User: The target is shikimate kinase from Bacillota.

Target sequence: MNILLFGVSNVGKSVTGRLLAGLLGYSFYDLDDEVKKDQNTTLEEFVSTGTLMKRDAVRCRILNHLVCRNENKVIAVTPLSYIKDIRHLFSSPDVINIELTDSAENIFDRLVFSDENDVMYNDDDYKNLHKDHYLEEIRADLEWYGSVYSVIRNRFHISGRTPEETAAELIKRFHLCEDTGA

Starting minibinder: MSDHRARKGELASPSYIEALRYLTRVAELTGDEELIDVLIYALERLRREGDQDFLEKIRRAYERASR

Computed backbone of the complex, before any changes:
Amino acid sequence: MNILLFGVSNVGKSVTGRLLAGLLGYSFYDLDDEVKKDQNTTLEEFVSTGTLMKRDAVRCRILNHLVCRNENKVIAVTPLSYIKDIRHLFSSPDVINIELTDSAENIFDRLVFSDENDVMYNDDDYKNLHKDHYLEEIRADLEWYGSVYSVIRNRFHISGRTPEETAAELIKRFHLCEDTGA
Amino acid sequence: MSDHRARKGELASPSYIEALRYLTRVAELTGDEELIDVLIYALERLRREGDQDFLEKIRRAYERASR
């Protein structure tokens, strides 16, 4: 079984996905980490070259390979604008696709920065200095990816829940642990 | 179309943000994958420096497509 989590940057796909995989006894993959391994590069270097189409083609190729692995897994999927090569996943009986959403304000609160070595850090003063800008960019991204991901049938609005609460609600809402009962 | 974590000092231009909203509407109205691909490529170039002439052209394209 494959559980794929979609959504904008900073919506909480990786943190939620890792907790969800732990609760289910599934493997966890972050597509960004898999791209770094496949390309032998940092994410900063990867996104600074080429075009979005070429980057998303690499991402989709790797995602398709991960889905084909003979194991149960949760995959946190990098926001994709070009989904042509993964459209078949949205109707596959072996895949549960879920789009995670939240308010722009909650996504802004989760926003963190990375340096050129992919090291994440907080800078609340800088983030709040540019709050209106980040909120407008997040709102535009919510609209864009909401349109791209409109084909995904399962959707979950986090509504400011913790990652632990979100993972538990995903299991309940989408019946992710309903095989033989335990 | 943010496909990476935020970097300090790399704020998207206001014209990019507005153009992305028009692109979203064009994509919903037409479903024309080749047009969308061209517009995405053009928006990537707009991100850092802005371009009010490009923004006006994409706005006009949206208005024509919505008729």

All structures and outcomes here are computed predictions, with no measured affinities behind them.

In the first round, imagine the binder with D37S and R47L. How would its affinity compare?

Reply: Predicted affinity is far lower, so the starting design remains the parent, the best design so far. Binder Asp37 lies against target Met53 and Tyr82, and binder Arg47 forms a salt bridge with target Glu137. The variant has no reliable pose, and either replacement could be responsible.

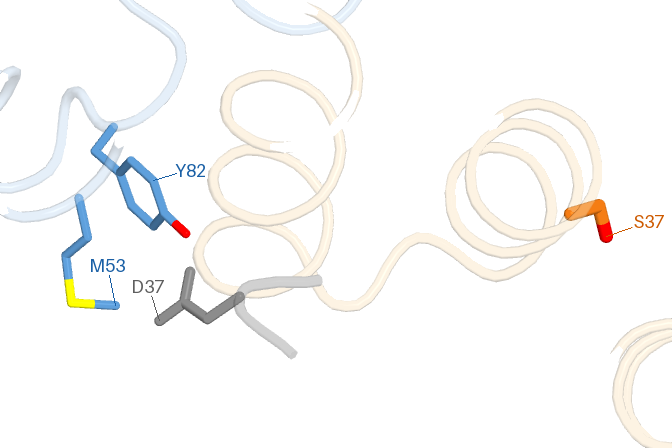
D37S overlaid on the parent's pose near target Met53 and Tyr82, with the old side chain gray, the new one orange and target residues blue. Each close-up shows one of several predicted models, with close polar atoms joined by dashes; only those that persist from model to model count as bonds in the text.

User: Describe the change in predicted affinity from H4R with S15E.

Reply: It rises, and this variant becomes the parent. In the binder's N-terminal loop, Arg4 keeps histidine's contact with target Val47 and adds a salt bridge to target Glu44. Binder position 15 makes no lasting target contact either way. The new charge pair is a plausible cause, though neither replacement is tested alone.

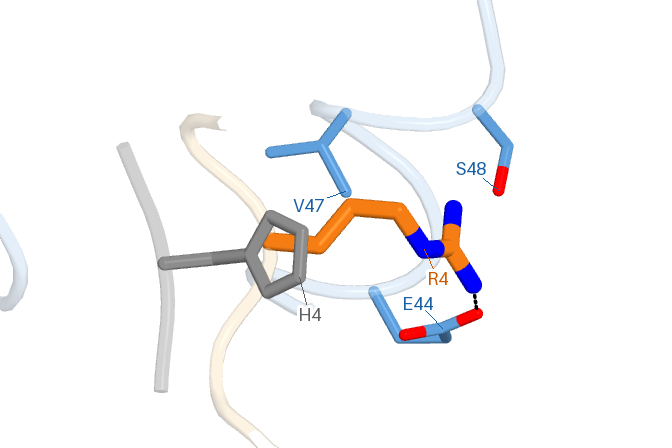
H4R beside target Glu44, Val47 and Ser48.

User: Rank A6P against the parent: which binds more strongly?

Reply: The parent is predicted to. Like alanine, binder Pro6 rests on target Phe113 and forms a backbone hydrogen bond with target Ser114, and it also reaches target Leu111. These contacts don't explain the drop, but proline may constrain the loop unfavorably.

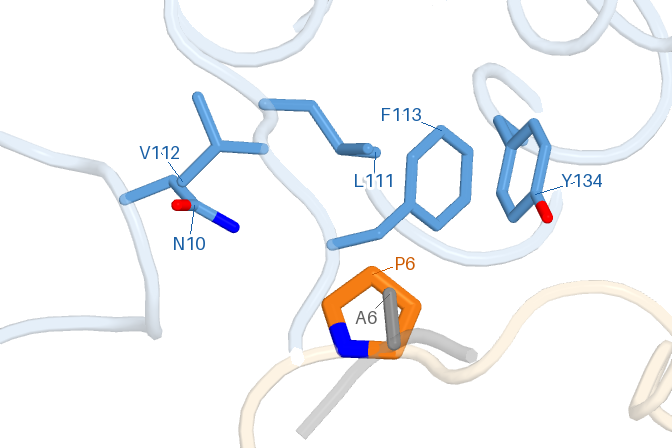
A6P near target Leu111 and Phe113.

User: Should L11N bind worse than the parent?

Reply: Yes, far worse in the prediction. Binder Leu11 nestles against target His130, His133 and Tyr134. Asparagine gains a hydrogen bond to Tyr134 but loses His130. These rings probably suit a hydrophobic partner better than a polar amide.

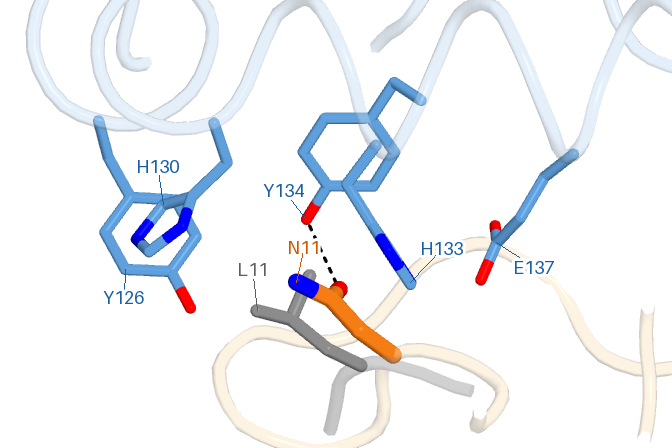
L11N among target His130, His133 and Tyr134.

User: Suppose the parent carries both A6P and E28K. How does it compare?

Reply: Its modelled affinity is lower. Binder Pro6 again adds target Leu111, while Lys28, in the binder's first helix, touches target Ser147 just as glutamate does. Proline alone already costs, so the charge reversal need not be to blame.

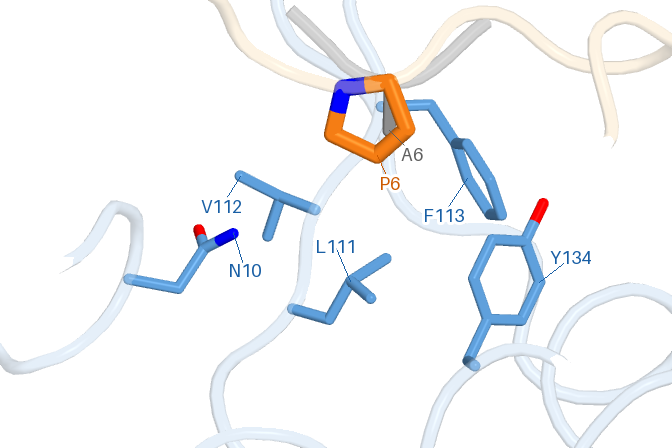
A6P, from the variant with E28K, near target Leu111 and Phe113.

User: What happens to predicted affinity with A6P and Y22W?

Reply: It falls. Binder Pro6 makes the same contacts as before, and neither aromatic residue at binder position 22 steadily touches the target. Tryptophan does not make up for the proline.

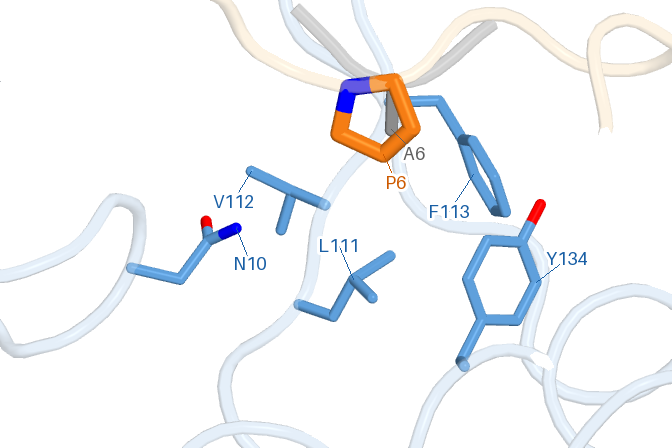
A6P, from the variant with Y22W, beside target Leu111 and Phe113.

User: Which is stronger, the parent or a variant with A12R and Y41H?

Reply: The parent is expected to be stronger. Binder Ala12 only grazes target His133 and Glu137, whereas arginine forms salt bridges with target Glu137 and Asp141. Binder His41 keeps tyrosine's contact with target Thr51. However, binder Arg47 loses its own bridge to Glu137, so the arginines may compete, although the replacements' effects can't be separated.

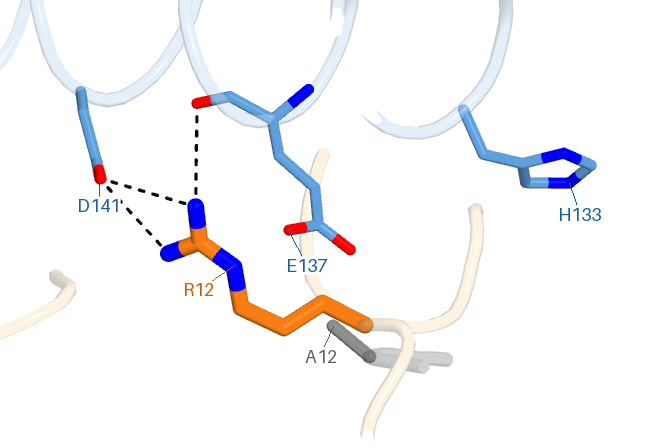
A12R near target His133, Glu137 and Asp141.

User: Would A12H with R21Q weaken binding?

Reply: Yes, the predicted loss is large, and no dependable pose emerges. Binder Arg21 pairs with target Glu136 and Glu143, salt bridges that neutral glutamine cannot make. Histidine might also crowd the spot binder Ala12 occupies.

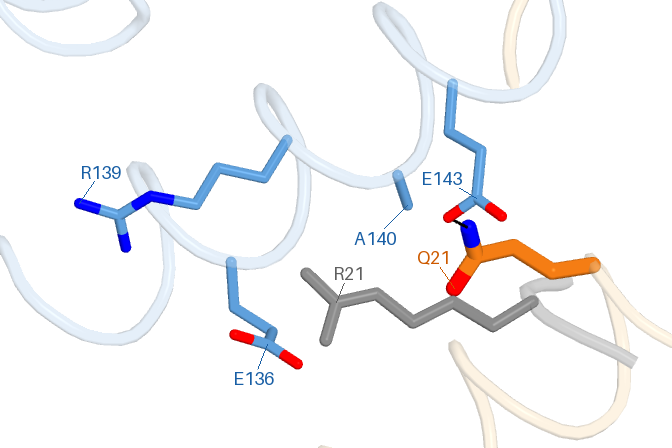
R21Q near target Glu136, Ala140 and Glu143.

User: Picture the parent with A6T and E10I. Where does its affinity stand?

Reply: Far lower by prediction, with the binder's placement uncertain. Binder Ala6 sits at the backbone pairing with target Ser114, while binder Glu10 only brushes target Tyr126. Both new side chains branch close to the backbone and might distort the loop.

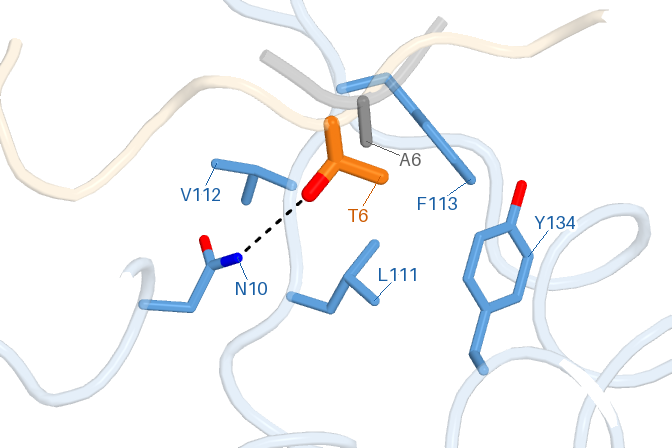
A6T near target Leu111, Val112 and Phe113.

User: How does predicted affinity respond to R5D with R7F?

Reply: It falls sharply. Binder Arg5 pairs with target Asp32 and lies along target Ser114 and Met120; aspartate keeps only Met120. Binder Phe7 spreads over target Glu44 and Ser114 through Glu116, but loses arginine's salt bridge to Glu44. Stripping positive charge from this acidic region probably hurts.

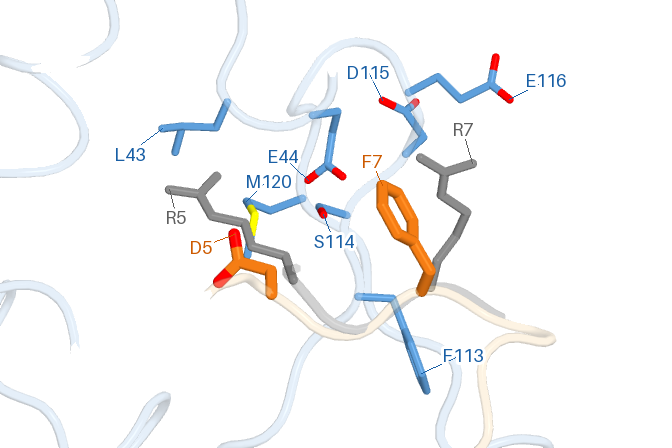
R5D and R7F near target Glu44, Ser114, Glu116 and Met120.

User: How does A6I with T24H rank against the parent?

Reply: The parent is predicted to be much stronger. Binder Ile6 keeps alanine's contacts and adds target Leu111 and Tyr134. Binder Thr24 rests on target Glu143 and Trp144; histidine stays on Trp144 and hydrogen-bonds to the Glu143 backbone. Nearby, binder Arg21 loses its bridge to Glu143, and binder Glu28 leaves target Ser147. Added bulk at either site may disturb the fit.

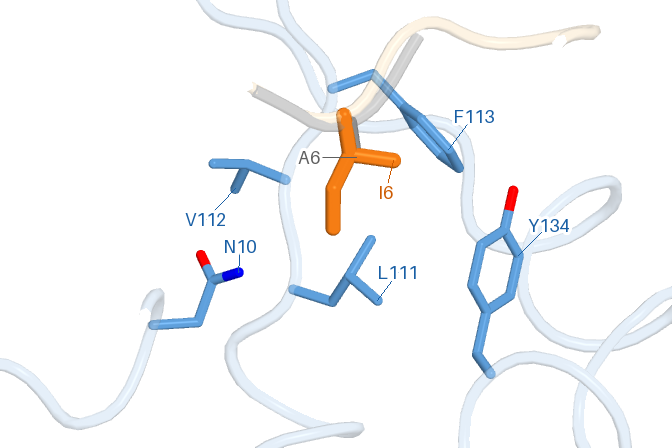
A6I beside target Leu111, Phe113 and Tyr134.

User: Is R5W expected to bind worse?

Reply: Yes, much worse. Binder Trp5 retains target Ser114 and Met120 and reaches target Leu43 and Asp118, but has a hydrogen bond to target Asp32 in place of the salt bridge. The site seems to prefer a flexible, positive side chain to a bulky neutral ring.

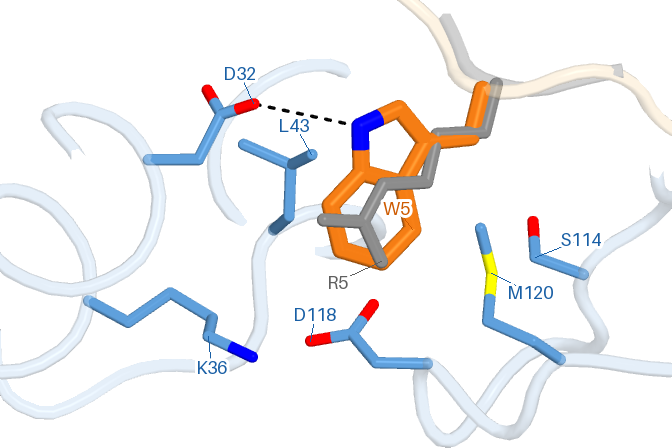
R5W among target Asp32, Leu43, Asp118 and Met120.

User: Imagine R5W together with K8I. How would that compare with the parent?

Reply: Computed affinity is far lower, and the pose is unreliable. Binder Lys8 lies against target Phe113, Tyr121 and Tyr126 and pairs with target Asp123, a bridge isoleucine cannot form. R5W is very costly alone, so the share due to K8I is unknown.

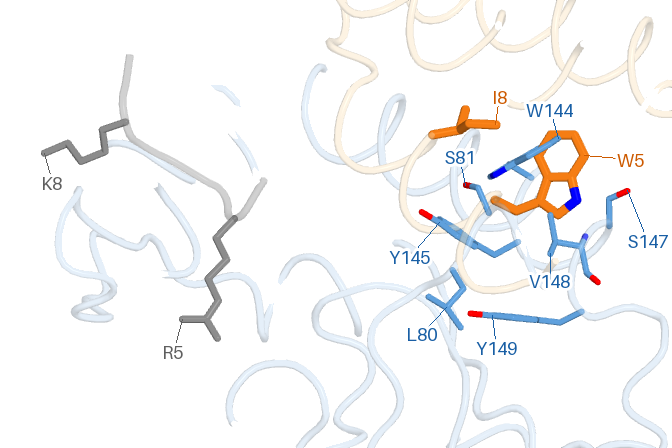
K8I and R5W overlaid on the parent's pose, with target Leu80, Ser81, Trp144 and Tyr145 among the residues drawn.

User: Describe the predicted effect of L55Y.

Reply: Predicted affinity rises, making this the new parent. Position 55, in the binder's third helix, has no lasting target contact as leucine or tyrosine. Elsewhere, binder Arg7 gains a hydrogen bond to the backbone of target Asp115, and binder Glu33 pairs with target Arg87. The effect is presumably indirect, perhaps through how the helices settle.

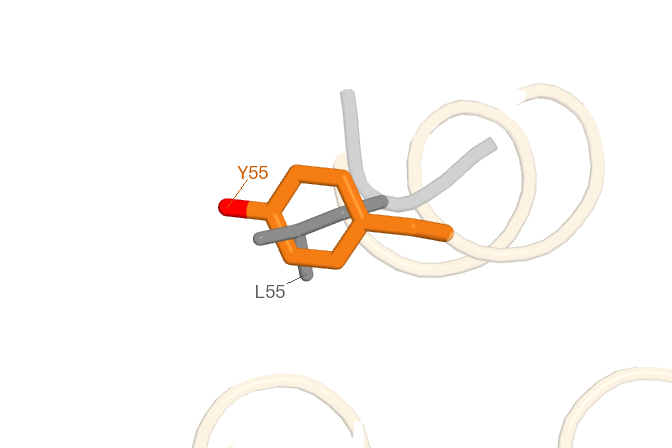
L55Y, with no target residue close enough to be drawn.

User: Which binds more strongly, D3E or the parent?

Reply: They look equivalent in the prediction, so the parent stays. Either acid at binder position 3 pairs with target Arg55 and Arg59 and touches target Val47 and Leu52. Binder Arg5 loses its bridge to target Asp32 here, suggesting that this bridge alone doesn't account for arginine's value.

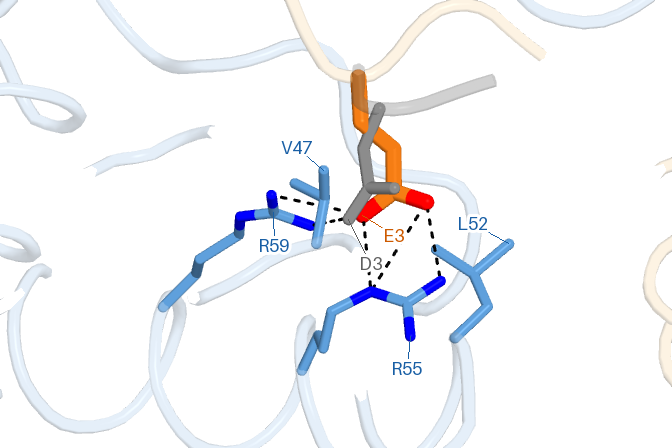
D3E beside target Val47, Leu52, Arg55 and Arg59.

User: Should T24L with E33K bind worse than the parent?

Reply: Yes, it is predicted to be far worse, with no trustworthy pose. Leucine may crowd the place where binder Thr24 meets target Glu143 and Trp144. Lysine at binder position 33 turns attraction to target Arg87 into likely repulsion. Either could matter.

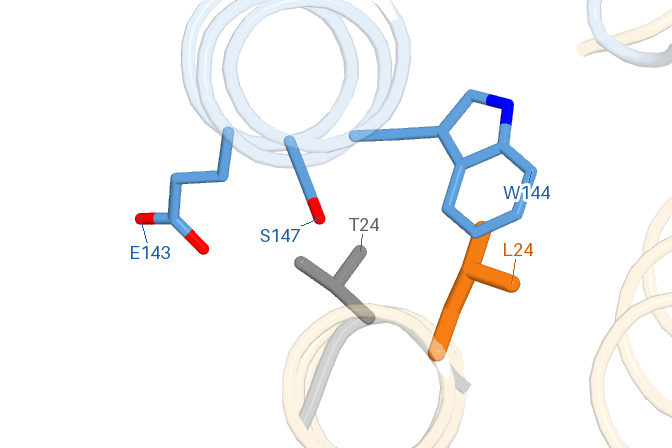
T24L overlaid on the parent's pose near target Glu143, Trp144 and Ser147.

User: Consider a version with R5Q and T24G. How would its affinity compare?

Reply: It is modelled as much lower. Binder Gln5 gives up target Asp32 and hydrogen-bonds instead to target Asn10 and the backbone of target Val112. Binder Gly24 loses target Glu143 and only skims target Trp144 and Ser147. Lost charge, lost packing and glycine's tendency to loosen helices could all contribute.

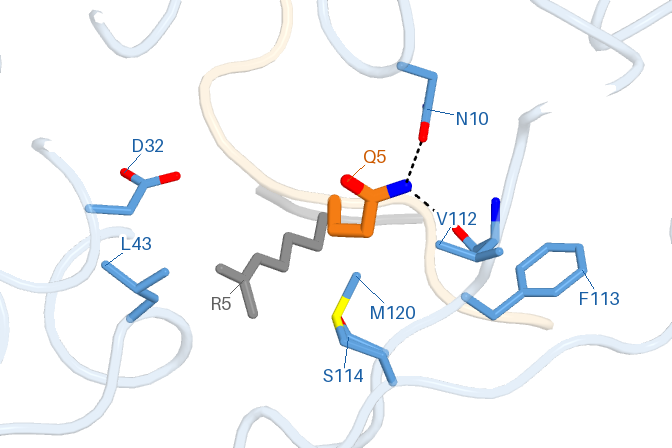
R5Q near target Asn10, Asp32, Val112 and Met120.

User: What is the predicted change with R5N and E44P?

Reply: A steep fall, with no credible pose. Asparagine lacks the reach and charge of binder Arg5. Binder Glu44 pairs with target Arg55, rests on target Leu52 and hydrogen-bonds to its backbone. Proline cannot make those polar contacts and may kink the binder's second helix.

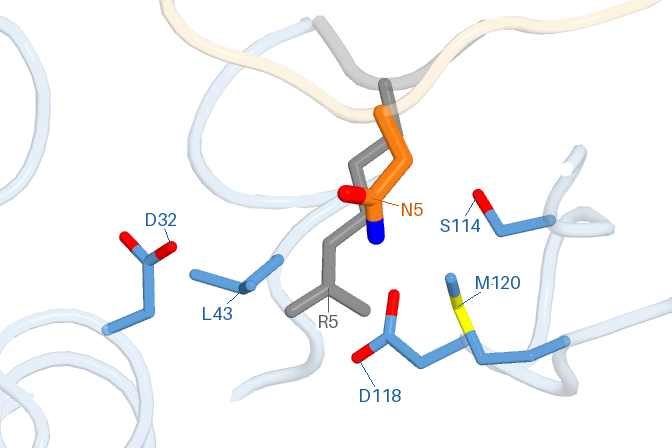
R5N near target Asp32, Ser114 and Met120.

User: Which design is best overall, and what does this target want?

Reply: The best carries H4R, S15E and L55Y. It has a confidently modelled interface and is predicted to bind far better than the start.

Final sequence: MSDRRARKGELASPEYIEALRYLTRVAELTGDEELIDVLIYALERLRREGDQDFYEKIRRAYERASR

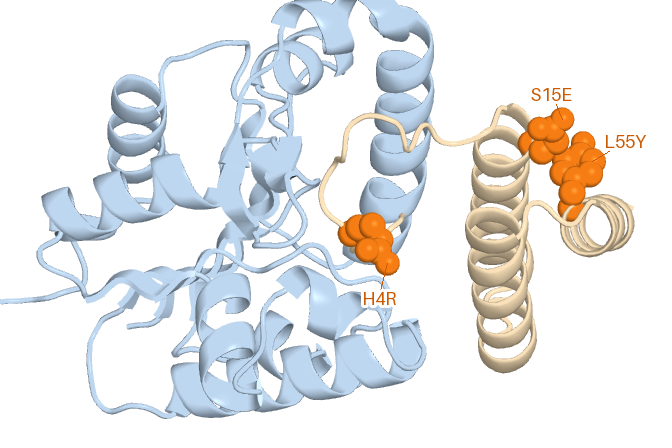
The final complex, with the target pale blue, the binder pale orange and the side chains that differ from the start as orange spheres.

The predictions favor a binder loop that matches the target's charges: aspartate or glutamate at position 3 for target Arg55 and Arg59, arginines at 4, 5 and 7 for target Glu44 and Asp32, and Lys8 for target Asp123. They also favor small Ala6 beside target Phe113 and hydrophobic Leu11 against target His130 and Tyr134. Single replacements support the choices at 3, 5, 6 and 11; the others rest on paired changes.

In the binder's helices, Leu20, Leu23, Thr24 and Ile40 cover target Trp144, and Asp37 meets target Tyr82. Binder Arg21 and Arg47 face the target's acidic helix, while binder Glu33 and Glu44 pair with target Arg87 and Arg55. These roles come from modelled contacts and, at most, paired replacements. Tyrosine is favored over leucine at binder position 55, away from the interface.

The predictions argue against proline at binder position 6, asparagine at 11 and replacing Arg5. Less certainly, they discourage resizing Thr24 or removing the helices' salt bridges. Extra contacts alone, as with Trp5 or Pro6, are no sign of stronger predicted binding.